A lysine stood out from a strand at this site on a DUF4325 domain-containing protein from Pseudomonadota, with a hydrophobic patch beside it and a glutamate-rich helix nearby.

The target sequence: MAVQKVLNIAKDFSRYPAGRVVTDGPYSGQGFREEFLVPAMEAGEKFTIDLDGTRGYGSSFLEEAFGGLVREGYSSEKILSLLTFQTNDESLIIEIREYIKDA

The starting antibody Fv: VH: QVQLQESGPGLVKPSETLSLTCTVSGGSMAFFYWSWIRQPPGKGLEWIGYIYNLDTTHYNPSLKSRVTISVDTAKNQFSLNLNSVTAADTAVYYCARGRGGYTRRGGGRGRMDVWGQGTPVTVSS VL: DIVMTQSPLSLPVTPGEPASMSCRSSQSLVSSKGRNYLDWYLQKPGQSPQLLIYLASRRASGVSDRFSGSGSGTNFTLKISRVEAEDVGVYYCMQSLQVSLTFGPGTKVDIK

The predicted pose of the binder on its target:
């Protein structure tokens, strides 16, 4: 499986990602991390998150999803070695990388 | 909106191989569990196996020696082969998408939120 | 493998009244993270199963709030606060903790 594995948040998770923890709603950052990001990290292969097509992202969603990977016990270096992004909004990449580094 | 459709022969002779295909539309196949489940007439549900994230398979231990589940990403399909069938394999066969992630600590392999309509298979001479 | 049992196997109901059914597992369904990996499915007559509840208590998308799940460890309950005619069918619990998934035998809900 050398095929690039791309997850589109809008298509595969929600067009309306919102909230930090699972008690905030069905499409929270914790929910996204647990369903998709943790298993992708466990697979140990490079993967890509396509950020386009949603109605936007709150900082709590992004910090819990991606900064929360560090709190799950993955190093920032390992996360950034496996994870890449596709987006028309490059500022999201900068923001997410800061959450991963500062967590 | 993800949709699943089973296809394959409705009649299979004893000792032959049952082959079914599930076509996935409206979603990605990576990052999900793709399961086969069967239901003998008048009986409950029995999980046959799944393929996770295109490459990781697990099978019901009672069927493991006869079962192969595979994926064809070009056609957006996954398939079931069940060898050496008998009358006991007569059932309605369902495909389903499971959500959640694999972890070494267990859990997260269910949540089958999309099902095909089911395809009846009869094993008869 | 984890053995799943359900009671009662047959549950006659009256529309408008509450209903309750139980599911038990031979081993704890709690993961190291404290989650109970137990699903509930409804199979209406002539239809495919549909997911009602996952993680013991979380309703699947589009499922009426008349359905609620509870329980932990080895003992789980599904409740319908007000039964409607479309709730008729067989309710299956399923453990999803192990790599091998296991359904219970089902509770058949029928109108009296």
């Amino acid at each position: 499986m050398a095929v690039q594995k791309v997850l589109n948040i809008a298509k595969d998770f929600s067009r309306y990602p919102a909230g930090r923890v699972v008690t905030d709603g069905p499409y929270s950052g914790q929910g996204f991390r647990e369903e998709f990001l943790v298993p992708a990290m466990e697979a140990g292969e490079k993967f890509t998150i396509d950020l386009d097509g949603t109605r936007g992202y709150g900082s709590s969603f992004l910090e819990e999803a991606f900064g929360g990977l560090v709190r799950e016990g993955y190093s920032s270096e390992k996360i950034l070695s496996l994870l890449t992004f596709q987006t028309n909004d490059e500022s999201l990449i900068i923001e997410i990388r800061e959450y991963i580094k500062d967590a | 909106q993800v949709q699943l459709q089973e296809s394959g022969p409705g009649l299979v002779k004893p000792s032959e191989t049952l082959s079914l295909t599930c076509t996935v539309s409206g979603g990605s196949m990576a990052f999900f569990y793709w399961s086969w489940i069967r239901q003998p007439p008048g009986k409950g549900l029995e999980w046959i196996g799944y393929i996770y994230n295109l490459d990781t398979t697990h099978y019901n231990p009672s069927l493991k020696s006869r079962v192969t589940i595979s994926v064809d990403t070009a056609k957006n399909q996954f398939s079931l082969n069940l060898n050496s069938v008998t009358a006991a394999d007569t059932a309605v066969y369902y495909c389903a998408r499971g959500r959640g992630g694999y972890t070494r600590r267990g859990g997260g392999r269910g949540r089958m939120d999309v099902w095909g309509q089911g395809t009846p298979v009869t094993v008869s001479s | 493998d984890i053995v799943m049992t359900q009671s009662p196997l047959s549950l006659p109901v009256t529309p408008g009244e509450p209903a309750s059914m139980s599911c038990r597992s031979s081993q704890s369904l709690v993961s190291s993270k404290g989650r109970n990996y137990l699903d509930w499915y409804l199979q209406k007559p002539g239809q495919s199963p549909q997911l009602l509840i996952y993680l013991a208590s979380r309703r699947a998308s589009g499922v009426s709030d008349r359905f609620s799940g509870s329980g932990s460890g080895t003992n789980f309950t599904l409740k319908i606060s007000r039964v409607e005619a479309e709730d008729v069918g067989v309710y299956y619990c399923m453990q999803s903790l192990q790599v091998s998934l296991t359904f219970g035998p089902g509770t058949k809900v029928d109108i009296k």

The structures and binding outcomes here were all estimated by computation, and none was measured. Antibody residues carry HC or LC for the heavy or light chain and are numbered sequentially along each, not by an antibody scheme.

At the start, that lysine, target K5, was surrounded by HC A30, F31, N53, L54 and D55. HC F31 and F32 covered the hydrophobic patch, while HC R99 and R111 paired with target E35, LC R35 with target E34, and LC K33 with target E72. Each design was compared with the best so far, called the reference.

The first design combined HC G27D, A30L and M112R. The glycine had grazed target K11, the alanine had rested on K5, and the methionine had no steady target contact. The set was computed to be favorable and became the reference. HC D27 formed a salt bridge to target K11, HC L30 stayed on K5, and HC R112 found no partner. The new charge pair was a plausible contributor, though no swap was tested alone.

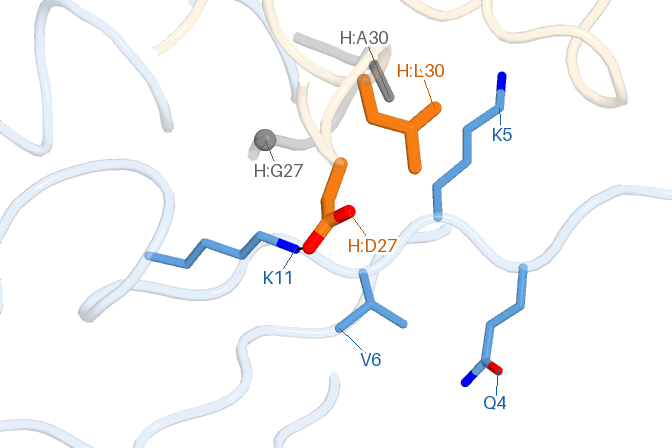
HC A30L and G27D are shown near target K5 and K11, with old side chains gray, new ones orange and target residues blue. The close-ups each come from a single predicted structure, whose polar contacts are dashed; the text counts only contacts that most of the models share.

Next came HC F32V and T103R, at a phenylalanine lying against target F36 and a threonine brushing V38. The pair was predicted to be strongly deleterious. The complex could not be modelled with confidence, so the cause was uncertain: loss of aromatic packing, crowding by the arginine, or both.

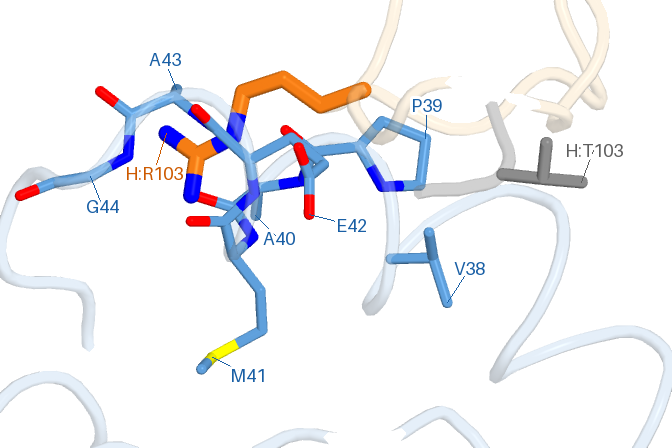
HC T103R is overlaid on the reference pose beside target V38, P39 and E42.

HC D55E and R104K each kept their charge. The aspartate had paired with target K5 close to E45, while the arginine had bridged to E42 and lain against E72 and Y74. This design was predicted to be neutral, and the reference stayed. HC E55 kept both the salt bridge and the acidic neighbour, which it now packed against, and HC K104 scarcely reached target E42. The arginine's contacts thus seemed dispensable, unless the other swap compensated.

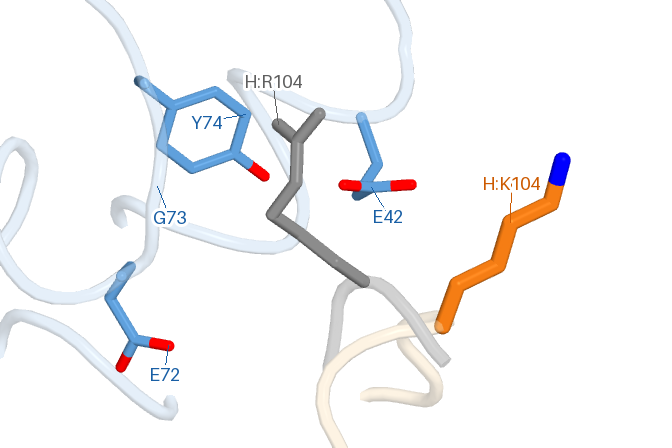
HC R104K is shown with target E42, E72, G73 and Y74.

HC D27E and F31L altered the partner of target K11 and a ring nestled among K5, V6, L7, F36, A40 and F47. They were expected to reduce affinity greatly. No reliable pose emerged. Leucine probably could not fill the space of a broad, flat ring, although the longer acid may also have mattered.

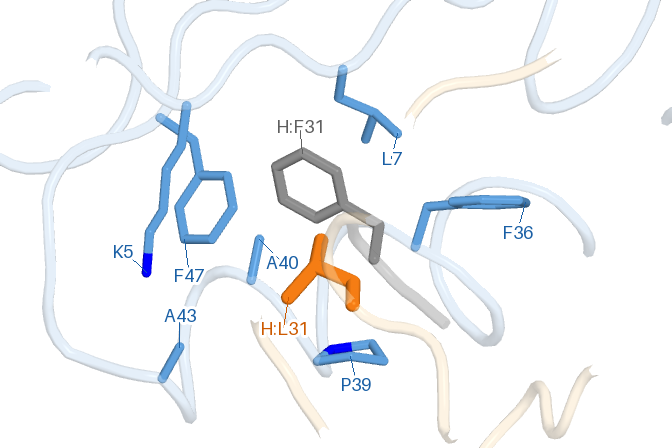
HC F31L is shown among target K5, L7, F36, A40 and F47.

HC D27Q and G100A removed the charge facing target K11 and added a methyl to a glycine that skimmed E35. The result was computed to be highly unfavorable, and the binding mode was unresolved. Losing the salt bridge could have contributed, or CDR-H3 may have needed glycine's small size and backbone freedom.

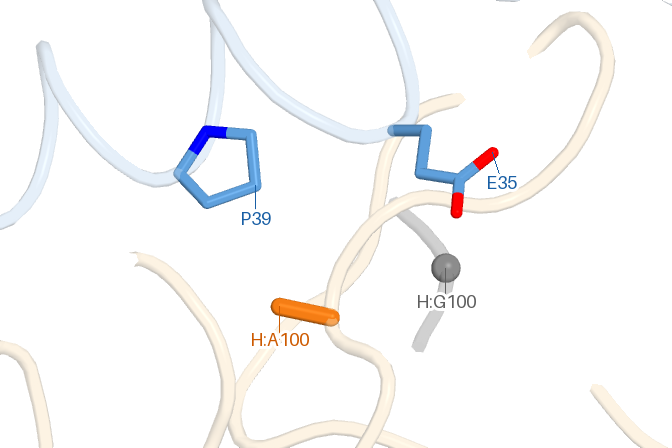
HC G100A is shown near target E35 and P39.

Another design paired HC Y102I with LC R58Y. The original tyrosine had lightly touched target E34 and V38, and the arginine had leaned on V22. The swaps were predicted to be neutral and were not kept. HC I102 made no steady contact, LC Y58 only grazed target V22, and HC D27 now sat near the like-charged target D12. Both swapped positions looked peripheral.

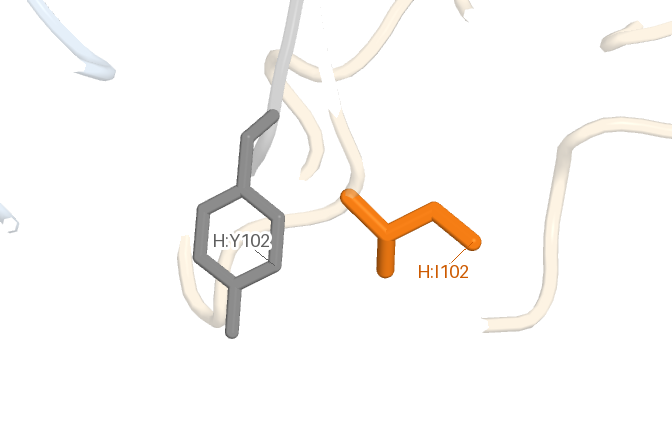
HC Y102I is shown with the old binder overlaid on the new pose and no target residue near enough to draw.

HC D55Q, T103R and R104F came together, changing the aspartate between target K5 and E45, the threonine by V38, and the arginine paired with E42. The combination was predicted to be severely deleterious, with no dependable pose. It shared HC T103R with an earlier loss, which cast suspicion on that swap without clearing the others.

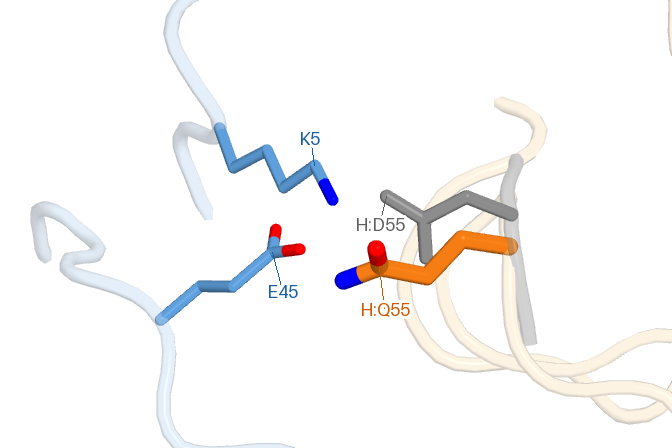
HC D55Q is overlaid on the reference pose with target K5 and E45.

In CDR-H1, HC F31Y and Y33V added a hydroxyl to the ring in the hydrophobic patch and shortened a residue at the edge of target P39. They were expected to reduce affinity sharply, and the antibody could not be placed reliably. Burying a hydroxyl without a partner is costly and might explain this, as might losing the support that HC Y33 perhaps gave the loops.

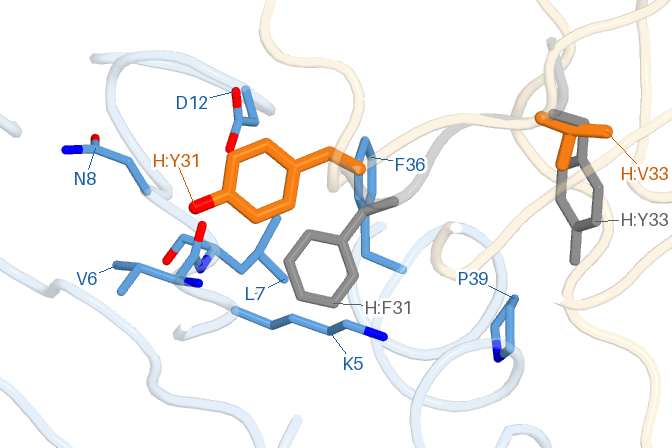
HC F31Y and Y33V are overlaid on the reference pose near target K5, L7, F36 and P39.

HC Y33F, HC G100Y and LC K33R replaced residues in only glancing contact with target P39, E35 and E72, respectively. This design was computed to be very unfavorable. There were no trustworthy contacts to inspect, but a large ring in place of glycine seemed a likelier cause than the two conservative swaps.

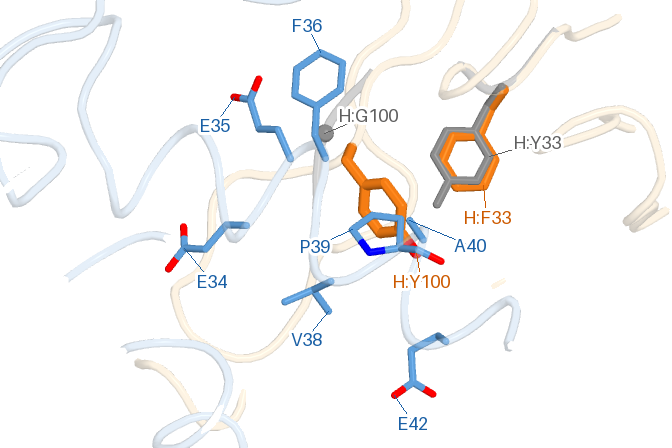
HC G100Y and Y33F are overlaid on the reference pose along target E34, E35, F36 and P39.

HC F31L was then paired with LC K33R, at the ring in the hydrophobic patch and the lysine just reaching target E72. The pair was predicted to be strongly deleterious and gave no convincing complex. Both swaps had appeared in earlier losses, but the ring's extensive packing made HC F31L the stronger suspect.

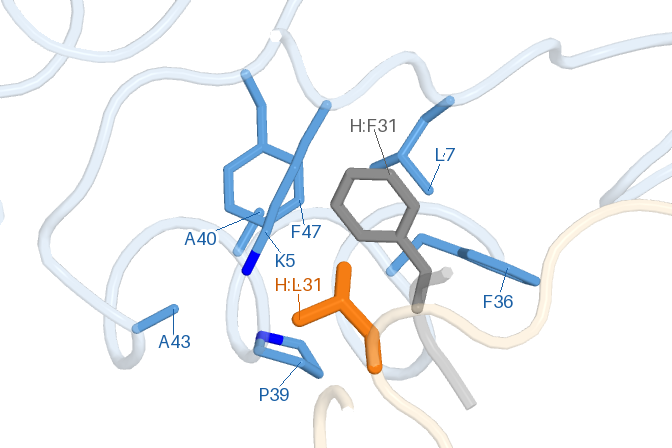
HC F31L is shown against target L7, F36, P39, A40 and F47.

HC F31Y and G100F changed that same ring and the glycine beside target E35. They were expected to reduce affinity by a wide margin. The pose was again uncertain, and either a polar group in the patch or bulk in CDR-H3 could have spoiled the fit.

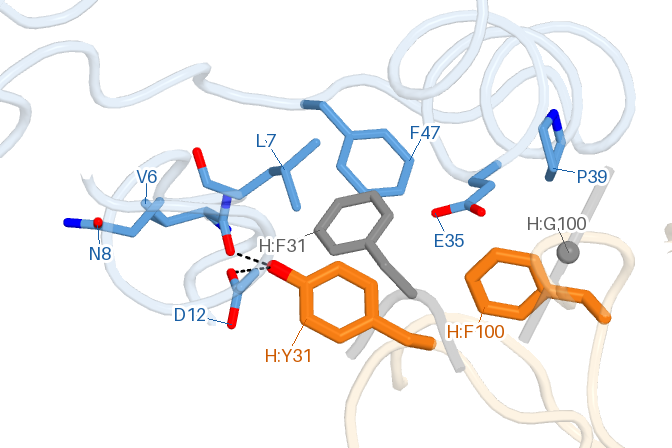
HC F31Y and G100F are shown with target V6, L7, E35, P39 and F47.

Within CDR-H3, HC G100Y, G101R and R104K replaced the glycine by target E35, a glycine skimming E34 and P39, and the arginine bridging to E42. The outcome was computed to be highly unfavorable, with no settled binding mode. Since HC R104K had been tolerated in another combination, the glycine swaps were the more probable cause.

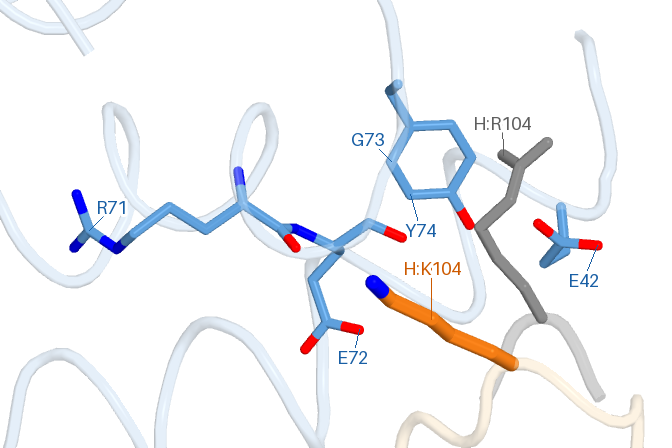
HC R104K is overlaid on the reference pose near target E42, E72 and Y74.

In CDR-H2, HC D55Q and T57P changed the aspartate that paired with target K5 near E45 and a threonine with no steady target contact. This design was expected to enhance affinity greatly and became the reference. HC Q55 lay against target A43 and E45, hydrogen bonding to the A43 backbone and to E45. HC Y52 also gained packing with target A43, while HC P57 made no steady contact.

In exchange, HC D27 lost its bridge to target K11 and approached D12, HC F31 lost touch with target F36, and HC N53 no longer packed against target K5. Replacing acid-to-acid repulsion with hydrogen bonds probably helped, consistent with the lack of gain when HC D55E kept the charge. The proline may also have shaped the loop. Because HC D55Q had earlier appeared in a losing combination, neither swap could take sole credit.

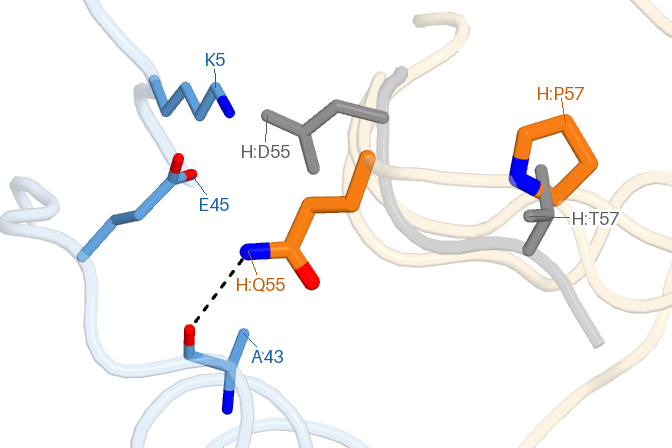
HC D55Q and T57P are shown with target K5, A43 and E45.

On this background came HC G26E, F31M and Y52F. The glycine had no steady partner, the phenylalanine occupied the patch, and the tyrosine lay against target P39 and A43 while hydrogen bonding to the A40 backbone. The set was predicted to be severely deleterious and yielded no reliable structure. Flexible methionine may have been a poor substitute for the ring, and HC Y52F removed the hydroxyl that presumably made that hydrogen bond.

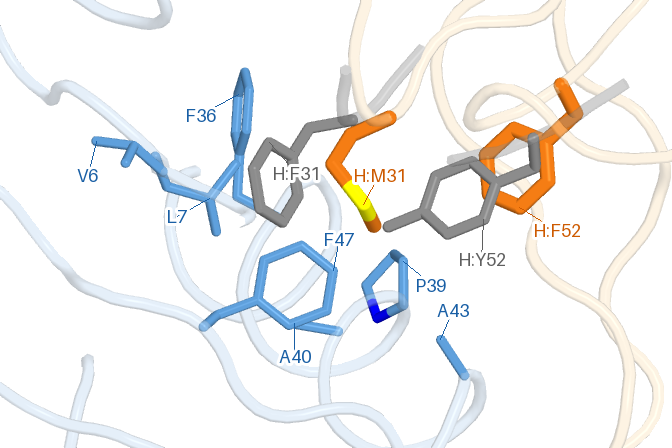
HC F31M and Y52F are shown among target L7, F36, P39, A40, A43 and F47.

HC S28N, HC Y33I and LC K33R altered a serine grazing target D12, a tyrosine grazing P39, and a lysine that in this reference bridged to E72. The design was computed to be unfavorable. Yet HC N28 hydrogen bonded to target D12, and LC R33 bridged to target E42 and E72, with hydrogen bonds to Y74 and the E72 backbone. LC R35 and R58 also gained contacts with target E34, while HC I33 had no steady contact. These contacts did not explain the loss, though a structural role for HC Y33 was possible.

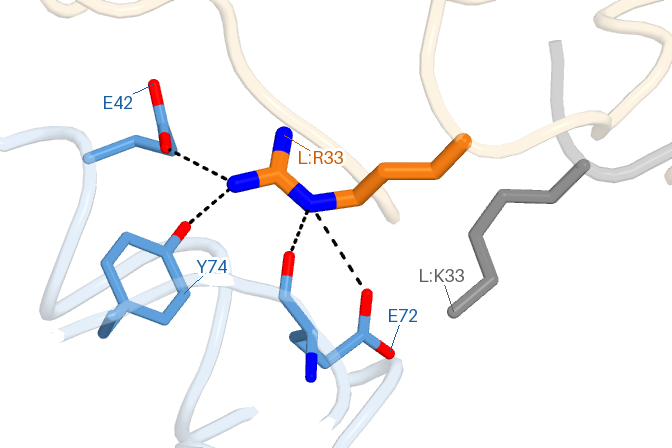
LC K33R is shown with target E42, E72 and Y74.

The best design overall carried HC G27D, A30L, D55Q, T57P and M112R, a set computed to be strongly favorable relative to the start.

Its sequence: VH: QVQLQESGPGLVKPSETLSLTCTVSGDSMLFFYWSWIRQPPGKGLEWIGYIYNLQTPHYNPSLKSRVTISVDTAKNQFSLNLNSVTAADTAVYYCARGRGGYTRRGGGRGRRDVWGQGTPVTVSS VL: DIVMTQSPLSLPVTPGEPASMSCRSSQSLVSSKGRNYLDWYLQKPGQSPQLLIYLASRRASGVSDRFSGSGSGTNFTLKISRVEAEDVGVYYCMQSLQVSLTFGPGTKVDIK

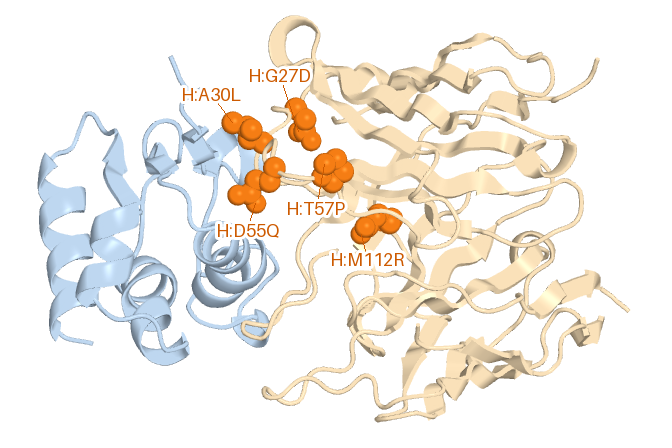
The final complex is shown with the target pale blue, the binder pale orange and side chains that differ from the start as orange spheres.

For this target, the predictions favored an aromatic centre: HC F31 against target K5, V6, L7, A40 and F47, HC F32 on target F36, and HC Y52 on target P39 and A43 with a hydrogen bond to the A40 backbone. Beside it, HC L30 and the HC N53 backbone contact held target K5. Near target E45, they favored a neutral, hydrogen-bonding glutamine at HC 55, together with proline at HC 57. Basic side chains met the other glutamates, with HC R99 and R111 at target E35, LC R35 at E34, LC K33 at E72 and, apparently less critically, HC R104 at E42.

The predictions argued against replacing HC F31, Y33 or G100, or putting arginine at HC 103, although these swaps were only ever seen alongside others. On balance, they favored preserving the aromatic packing and the CDR-H3 glycines over simply adding polar contacts at the rim.